# An Antibody Fv on an SCP-2 Family Sterol Carrier Protein

The target is a bacterial SCP-2 family sterol carrier protein.

Target sequence: MEAPPLAQIFAEMEKAFQPDAAAGIDAVFQYNISGDSGGDWNITVKDQTCEIKEGQAESPTTTLKVSFEDFVAMLTGEISGMQAWTSGKLKIEGDLMKSQLLERIFVPPDK

Starting antibody, heavy then light variable domain, each chain numbered from its own first residue: VH: EVQLVESGGGLVQPGGSLRLSCAASGFTFEDSIMDWVRQAPGKGLEWVADVDLSDGEEIYNQRFKGRFTLSVDRSKNTLYLQMNSLRAEDTAVYYCARSEPRKRRLDYWGQGTLVTVSS VL: DIQMTQSPSSLSASVGDRVTITCKASQDLFLKLAWYQQKPGKAPKLLIYSTFALYTGVPSRFSGSGSGTDFTLTISSLQPEDFATYYCQQYRSKPKTFGQGTKVEIK

In silico complex, binder last:
Amino acid sequence: MEAPPLAQIFAEMEKAFQPDAAAGIDAVFQYNISGDSGGDWNITVKDQTCEIKEGQAESPTTTLKVSFEDFVAMLTGEISGMQAWTSGKLKIEGDLMKSQLLERIFVPPDK
Amino acid sequence: EVQLVESGGGLVQPGGSLRLSCAASGFTFEDSIMDWVRQAPGKGLEWVADVDLSDGEEIYNQRFKGRFTLSVDRSKNTLYLQMNSLRAEDTAVYYCARSEPRKRRLDYWGQGTLVTVSS
Amino acid sequence: DIQMTQSPSSLSASVGDRVTITCKASQDLFLKLAWYQQKPGKAPKLLIYSTFALYTGVPSRFSGSGSGTDFTLTISSLQPEDFATYYCQQYRSKPKTFGQGTKVEIK
């Protein structure tokens, strides 16, 4: 039995974590992902490490609300985070400045 | 409606040359990545080359080093593949395909043009 | 170059069957994996991109899954129009590479 799609996706995000880029960051990023394949997942970034858990964090620093399809599109570069936000596909609550760090601290290795 | 129409295939002798054309319509040509992909009879798909029309960057499969060259006529929305020093193993249907910048997956394909390299 | 290996090379199935096709990459693709359908004498058509995403107009009986190097295309209830050859393709890095194909035939 294969893992659910979001578990597979967050495993890929964990591999993309850049500890050097996370220096000085202490934040909890909550994802509320909508649609049939959606779910709630949170990422705690602290001490240049990340911890990814399924569920709703009690007091997230930043909450990102997005459909499953748009989430995958952002991760594979089909749309940028800025494009998703300005078009209304990505909604951000809480600390907007911290949300801008996600693209710097989660960067898939390219070639 | 997006359309990609390949032409210029035909019979050519080994060592010969042929230029394929792909006429594009129904989308913003300059915002696209355009690809050539080939398929030998009864075989699978093989990527040949692409060009990112937003910046002109051309990338080639090294298997075809120096024998195949892309060019573009932007006034006609047409991509070309110049094939030189052709060999029997180059016999294939050649497809033109499109993707938007950044995406790299091929969402529209032409119907292909057959190149036969034979004595 | 990233090598793509599909299995099986061919399979026989009946209308209504659940069909599973696998694709293994020599390197992590970070979800940049597409599936194409090709019928004889026709150009390929995009079915799935980004591992999971259904292309516009593709029936919901098609689905994709996987991560890292291991990927799967599933047809939940095979229909007569689904007898075709299927290709996976990585677009993580160039050269873009395809699996060798899986032919799905009528049993």
């Amino acid at each position: 039995m294969e893992a659910p799609p979001l578990a597979q996706i967050f495993a890929e995000m964990e591999k993309a974590f850049q500890p050097d880029a996370a220096a000085g960051i202490d934040a909890v990023f909550q994802y509320n992902i909508s649609g049939d394949s959606g779910g709630d997942w949170n990422i705690t970034v602290k001490d240049q490490t990340c911890e990814i858990k399924e569920g709703q964090a009690e007091s997230p620093t930043t909450t990102l609300k997005v459909s499953f399809e748009d989430f995958v599109a952002m991760l594979t570069g089909e749309i940028s985070g800025m494009q998703a936000w300005t078009s209304g596909k990505l909604k951000i609550e809480g600390d907007l400045m911290k949300s801008q760090l996600l693209e710097r601290i989660f960067v898939p290795p390219d070639k | 409606e997006v359309q990609l129409v390949e032409s210029g295939g035909g019979l050519v002798q080994p060592g010969g040359s042929l230029r394929l054309s792909c006429a594009a319509s129904g989308f913003t040509f300059e915002d696209s990545i355009m690809d050539w992909v080939r398929q030998a009879p009864g075989k699978g798909l093989e990527w040949v080359a692409d060009v990112d029309l937003s910046d002109g960057e051309e990338i080639y499969n090294q298997r075809f080093k120096g024998r195949f060259t892309l060019s573009v006529d932007r006034s006609k929305n047409t991509l070309y593949l110049q094939m030189n020093s052709l060999r029997a193993e180059d016999t294939a249907v050649y497809y033109c395909a499109r993707s938007e910048p950044r995406k790299r997956r091929l969402d529209y394909w032409g119907q292909g043009t057959l190149v036969t390299v034979s004595s | 170059d990233i090598q793509m290996t599909q299995s099986p090379s061919s399979l026989s199935a009946s209308v209504g069957d659940r069909v599973t096709i696998t694709c293994k990459a020599s390197q992590d693709l970070f979800l940049k994996l597409a599936w194409y359908q090709q019928k004889p004498g026709k150009a390929p058509k995009l079915l799935i991109y980004s591992t999971f995403a259904l292309y516009t107009g593709v029936p919901s009986r098609f689905s994709g899954s996987g991560s890292g190097t291991d990927f799967t295309l599933t047809i939940s209830s095979l229909q007569p129009e689904d007898f075709a050859t299927y290709y996976c393709q990585q677009y993580r890095s160039k050269p873009k590479t395809f699996g060798q194909g899986t032919k799905v035939e009528i049993k």

Every structure and every binding outcome below is computed by a model that judges predicted interfaces; none is measured.

## Light-chain L1 and L2, and the heavy-chain H3 tip

Q: The first candidate carries two light-chain mutations, D to A at position 28 in CDR-L1 and S to K at position 50 in CDR-L2. How does it compare with the starting design?

A: It is predicted to bind far worse, so the starting design remains the best design so far. Light D28 forms a salt bridge with target K15, though it also sits near the like-charged target E12. Light S50 packs against target T76 and hydrogen-bonds to it. The candidate has no reliably predicted interface, so its new contacts cannot be read. Losing the charge pair with K15 may contribute, but the two mutations cannot be separated.

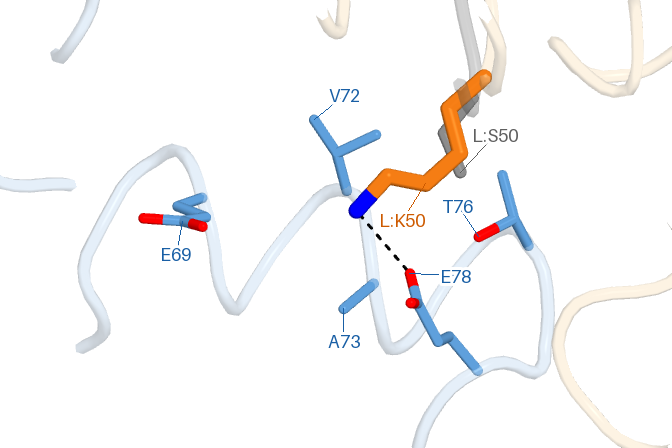
Close-up of light S to K at position 50, with the old side chain gray, the new one orange, and target residues E69, V72, A73, T76 and E78 blue. In every panel, a dashed line is a polar contact in that particular model; some don't hold up in repeat predictions, and the text doesn't count them.

Q: What happens with heavy-chain R to Y at position 102 and K to N at position 103, both in CDR-H3?

A: This pair is computed to be highly unfavorable, and the best design so far does not change. Heavy R102 only grazes target G77, I79, S80 and Q83. Heavy K103 does more, packing on target E78 and pairing with its negative charge. No trustworthy pose emerges for the candidate. Asparagine is neutral and cannot keep that salt bridge, a likely part of the loss, although R102 changed too.

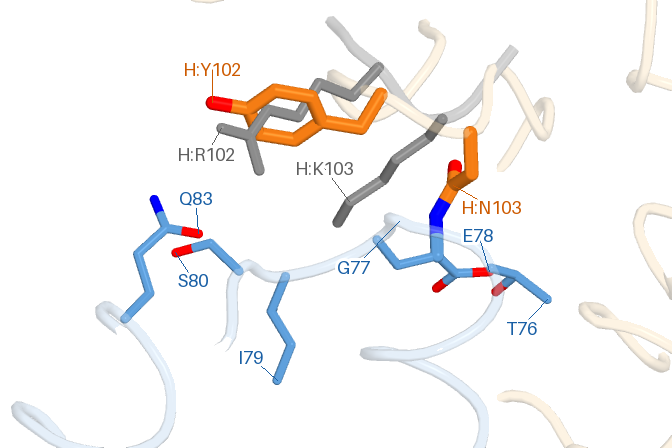
Close-up of heavy R to Y at position 102 and K to N at position 103, with target T76, G77, E78, I79, S80 and Q83.

Q: In CDR-L1, light L to F at position 31 is combined with light K to S at position 32. Is this candidate a better or poorer predicted binder?

A: It is a far poorer predicted binder and is not carried forward. Light L31 packs on target I9 and E12, while light K32 packs on target T76. The replacements cannot be placed with confidence. Serine is much smaller than lysine, so packing on T76 may suffer, but the pair does not show which mutation matters more.

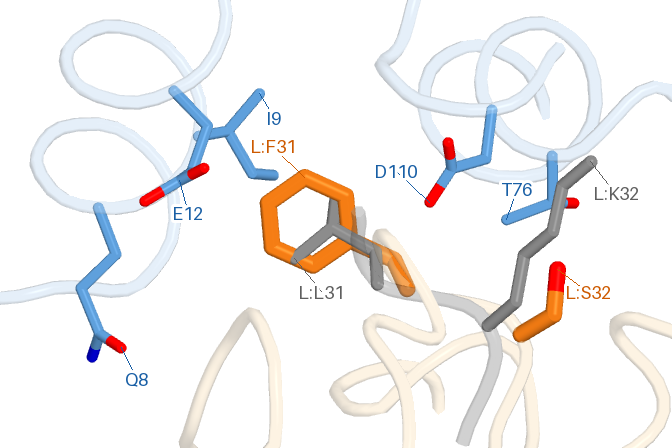
Close-up of light L to F at position 31 and K to S at position 32, with target Q8, I9, E12, T76 and D110.

Q: Light F to P at position 30 in CDR-L1 is joined by light F to T at position 52 in CDR-L2. What does the prediction say?

A: Together they are predicted to impair binding severely, and the best design so far stands. Light F30 packs on target K15, P108 and P109; light F52 packs on target P5, I9, F68 and V72. Both mutations remove an aromatic ring, which probably weakens these largely nonpolar contacts. The candidate's interface is too uncertain to show what replaces them.

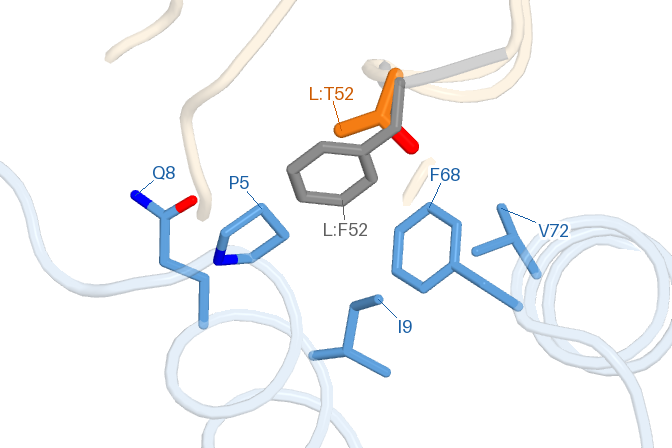
Close-up of light F to T at position 52, the variant laid onto the earlier design's pose, with target P5, Q8, I9, F68 and V72.

## Around target E78

Q: Light Y49 is a framework residue beside CDR-L2. How does Y to P at position 49 fare alone?

A: The candidate is predicted to bind worse, so Y49 stays. Its side chain packs on target E78 in the best design so far. With proline, the model gives no dependable interface. A plausible reason is the loss of the large aromatic side chain that covers E78.

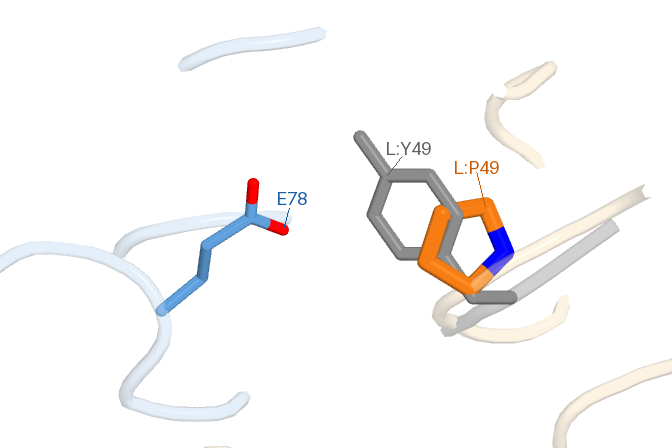
Close-up of light Y to P at position 49, with target E78.

Q: What does a single heavy-chain mutation, R to N at position 105 in CDR-H3, do?

A: It is computed to be very unfavorable, leaving the best design so far as it was. Heavy R105 forms a salt bridge with target E78. Asparagine has no charge to offer in return, which likely explains much of the result. The position of N105 itself is not predicted with confidence.

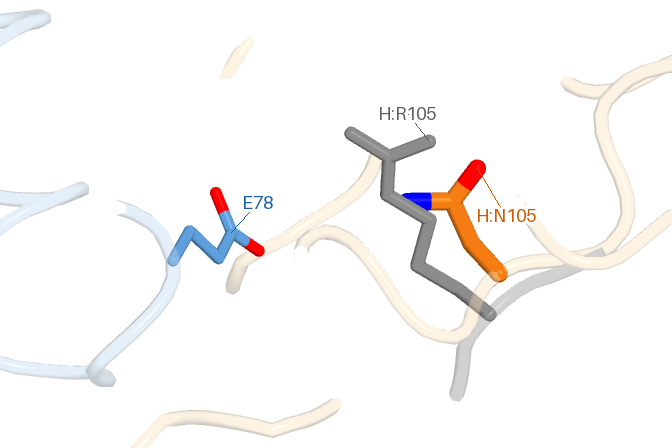
Close-up of heavy R to N at position 105, with target E78.

## L2 position 52, with its L1 and H3 neighbors

Q: Light F to Y at position 52 keeps an aromatic ring and adds a hydroxyl. Which way does the prediction move?

A: It is predicted to bind better and becomes the best design so far. Light Y52 packs on the same target residues as F52 did: P5, I9, F68 and V72. Elsewhere, the side chain of light R92 loses its hydrogen bond to the backbone of target P109. The listed contacts therefore do not explain the gain; they show only that the aromatic packing survives.

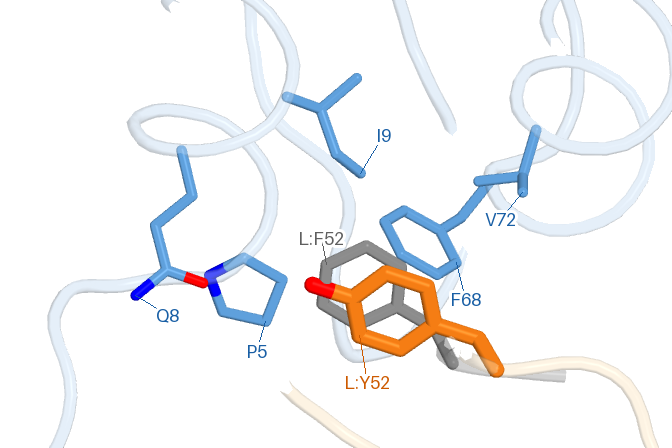
Close-up of light F to Y at position 52, with target P5, Q8, I9, F68 and V72.

Q: Now light D to E at position 28 is paired with light Y to R at position 52. How does this candidate rank?

A: It is predicted to bind far worse, and Y52 is retained. Before the change, light D28 pairs with target K15 and light Y52 packs on target P5, I9, F68 and V72. Afterward there is no pose to rely on. Placing a charged arginine among mostly nonpolar residues is a likely problem, but the change at position 28 may also contribute.

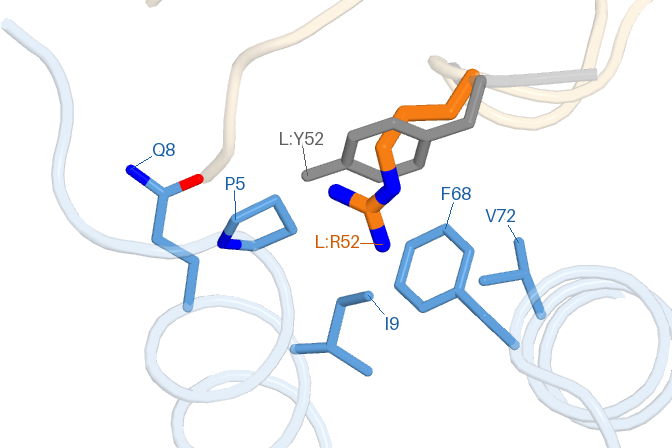
Close-up of light Y to R at position 52, the variant laid onto the earlier design's pose, with target P5, Q8, I9, F68 and V72.

Q: Light F to L at position 30 and light Y to I at position 52 replace two aromatic residues with aliphatic ones. Are they tolerated?

A: No, they are computed to be strongly unfavorable, so neither is kept. Light F30 packs on target K15, A16, P108 and P109, but L30 reaches only P108. At position 52, packing on target P5 and I9 disappears, while F68 and V72 remain. Light D28 gains packing on E12 and light L31 on V72, without rescuing the prediction. The smaller, non-aromatic side chains probably cover less of the surface.

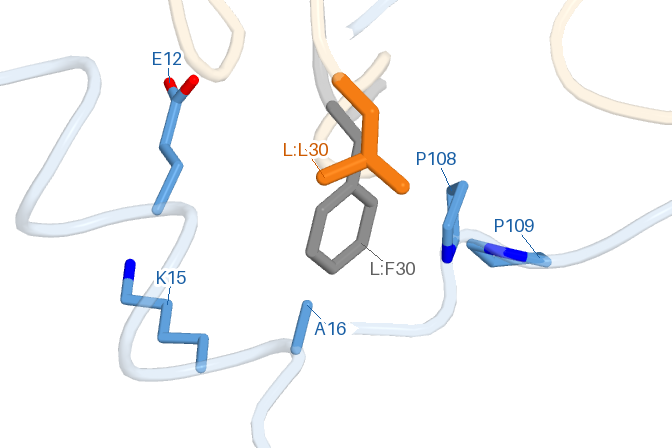
Close-up of light F to L at position 30, with target E12, K15, A16, P108 and P109.

Q: Back in CDR-H3, what follows from heavy K to E at position 103 together with heavy R to Y at position 105?

A: The candidate is a far poorer predicted binder, and the best design so far holds. Both original residues form salt bridges with target E78. Glutamate would bring a like charge toward E78, and tyrosine lacks arginine's positive charge. That offers a reasonable inference for the loss, though no confident interface is available to check it.

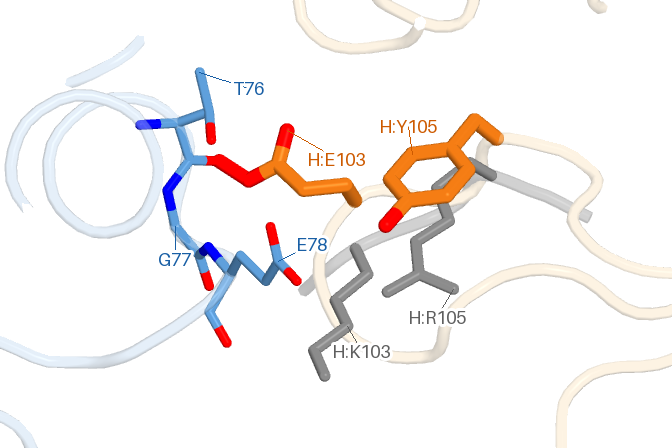
Close-up of heavy K to E at position 103 and R to Y at position 105, with target T76, G77 and E78.

## L1 positions 30 and 32, with L3 alongside

Q: One candidate combines light F to I at position 30 with light K to Y at position 94 in CDR-L3. What is its outcome?

A: It is predicted to impair binding greatly and is set aside. Light I30 packs only on target P108, losing F30's contacts with K15, A16 and P109. Light K94 hardly meets target K111, whereas Y94 packs on it. That new contact does not offset the overall loss, perhaps because isoleucine lacks the aromatic surface of F30.

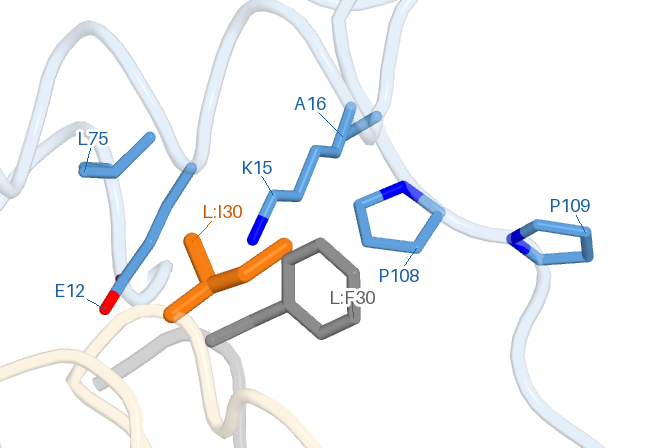
Close-up of light F to I at position 30, with target E12, K15, A16, L75, P108 and P109.

Q: Light K to R at position 32 preserves a positive charge. Does it shift the prediction?

A: Hardly at all: predicted binding is about the same, and K32 stays. Both side chains pack on target T76 and form a salt bridge with target D110. Arginine also packs on P108, and its side chain hydrogen-bonds to the backbone of L75. Keeping the charge may explain the similarity, but the contacts do not explain why the additions bring no clear gain.

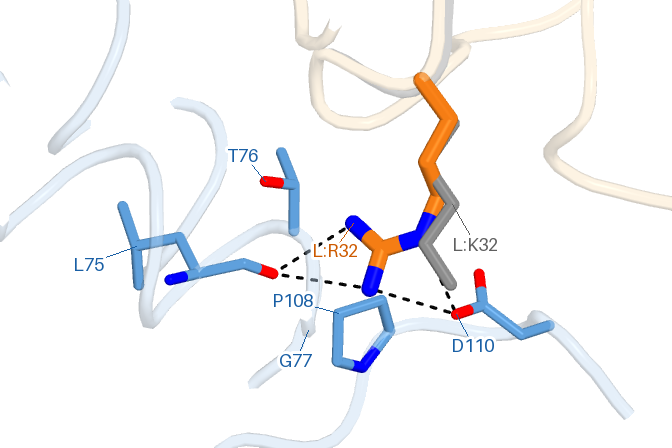
Close-up of light K to R at position 32, with target L75, T76, G77, P108 and D110.

Q: At the same position, light K to F gives up the charge for an aromatic ring. What then?

A: This candidate is predicted to bind better and becomes the best design so far. Light F32 still packs on target T76 but loses the salt bridge with D110. Its neighbors F30 and L31 both gain packing on target L75, while F30 loses K15. More nonpolar packing around L1 may outweigh the missing charge pair.

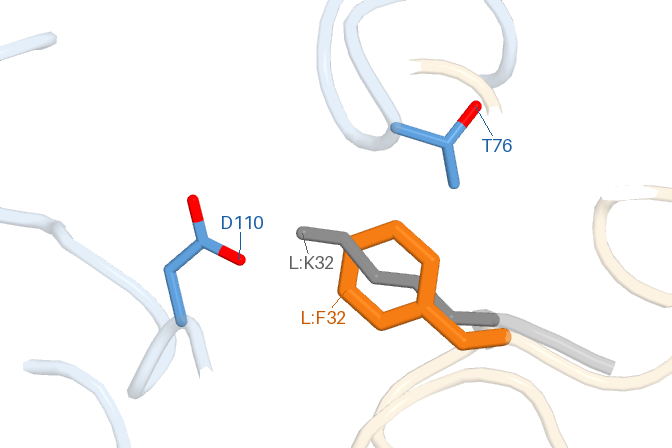
Close-up of light K to F at position 32, with target T76 and D110.

## The L2 edge, E78 and the L3 contact

Q: Light A53 in CDR-L2 has no steady target contact. What does A to L at position 53 do on its own?

A: It is predicted to bind worse, so A53 remains. The binder shifts, and L53 merely brushes target M1. Heavy D52 and D55 gain salt bridges with target K111, and D52 also packs there. In exchange, light L31 loses I9 and L75, and light Y52 loses P5. Those lost nonpolar contacts may cost more than the new charge pairs return.

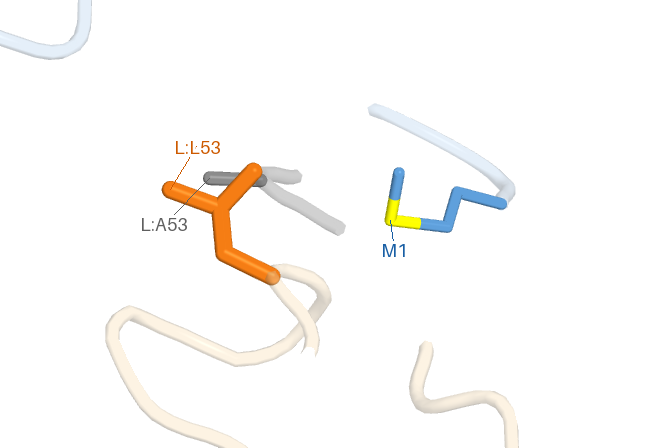
Close-up of light A to L at position 53, with target M1.

Q: Next come light Y to S at position 49 and light Y to K at position 52. How does the pair perform?

A: It is computed to be far less favorable, and both tyrosines stay. S49 hydrogen-bonds to target E78, but K52 leaves P5, I9 and F68 and barely meets A3. As the pose moves, heavy K103 and R105 lose E78, and light D28 loses its salt bridge with K15. Heavy R104 gains packing on D110 and a side-chain hydrogen bond to the backbone of P109; light F30 gains P4. Replacing two aromatic residues with polar ones probably weakens packing, but their effects remain entangled.

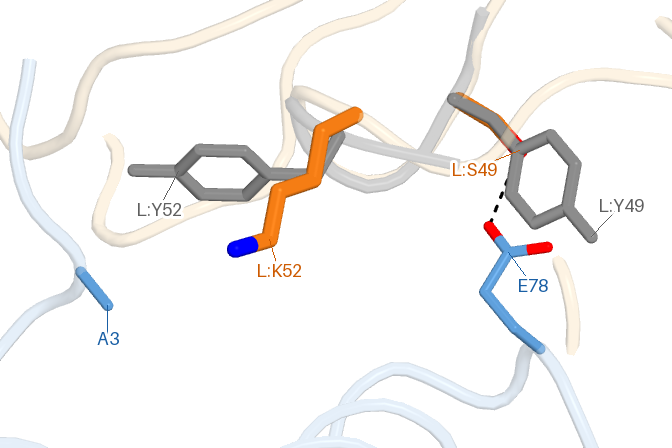
Close-up of light Y to K at position 52 and Y to S at position 49, the old binder laid onto the new pose, with target A3 and E78.

Q: Light F to M at position 30 tests a flexible nonpolar side chain by itself. Is it a suitable substitute?

A: The prediction says no: binding is far worse, and F30 is kept. Light F30 packs on target E12, L75 and P108, while M30 only skims E12 and A16. Heavy D55 and E57 gain salt bridges with K111, and the side chain of heavy R104 hydrogen-bonds to the backbone of D110. Since methionine is also nonpolar, the missing aromatic ring is a plausible reason for the loss.

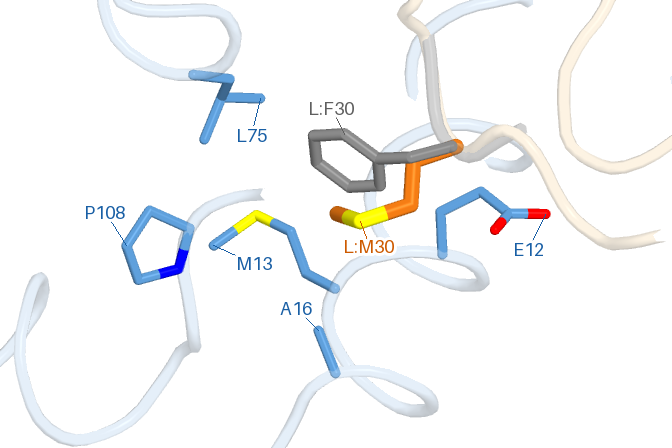
Close-up of light F to M at position 30, with target E12, M13, A16, L75 and P108.

Q: Finally in this region, light A to L at position 53 returns, now with light R to L at position 92 in CDR-L3. What changes?

A: The pair is predicted to improve binding and becomes the best design so far. L53 now packs on target E69, V72 and A73. L92 keeps R92's packing on P109 and adds D110, while light L31 loses L75. A53L alone was unfavorable, so its benefit here depends on the R92 mutation; that mutation has not been tested alone. Added nonpolar packing around L53 may help.

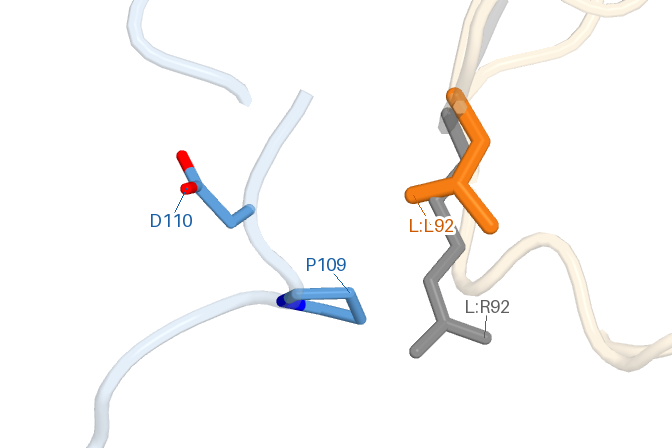
Close-up of light R to L at position 92, with target P109 and D110.

## The whole interface

The overall best design is this last candidate, predicted to bind far better than the start. It carries light F52Y, K32F, A53L and R92L, and its predicted interface is confident.

Final antibody, heavy then light variable domain: VH: EVQLVESGGGLVQPGGSLRLSCAASGFTFEDSIMDWVRQAPGKGLEWVADVDLSDGEEIYNQRFKGRFTLSVDRSKNTLYLQMNSLRAEDTAVYYCARSEPRKRRLDYWGQGTLVTVSS VL: DIQMTQSPSSLSASVGDRVTITCKASQDLFLFLAWYQQKPGKAPKLLIYSTYLLYTGVPSRFSGSGSGTDFTLTISSLQPEDFATYYCQQYLSKPKTFGQGTKVEIK

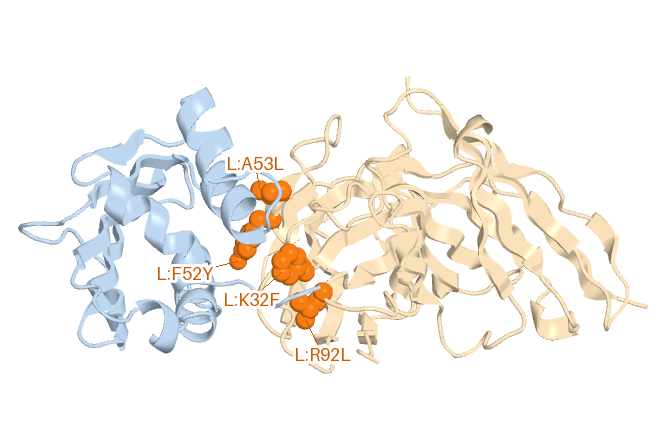
The whole final complex, with the target pale blue, the binder pale orange, and side chains that differ from the start shown as orange spheres.

## What this target wants from a binder

The predictions favor an aromatic light-chain core. Position 30 favors F: M fails alone, and P, L and I fail in combinations. Position 52 favors Y over F, against target P5, I9 and F68; T, R, I and K all appear in losing candidates, but always beside another mutation. Position 32 favors F over K or R, even without the D110 salt bridge.

Around target E78, the predictions favor positive charge from heavy R105 and an aromatic side chain at light Y49. Heavy K103 also seems worth keeping, though its replacements were only tested in pairs. Avoid removing the positive charge at 105; adding negative charge at 103 also looks risky.

Leucines at light 53 and 92 are favored together, against target V72, A73 and P109, but not L53 alone. Keeping light D28 near target K15 and S50 against T76 is a cautious choice, since their mutations came only in combinations. New salt bridges to target K111 do not compensate when the light-chain packing is disturbed.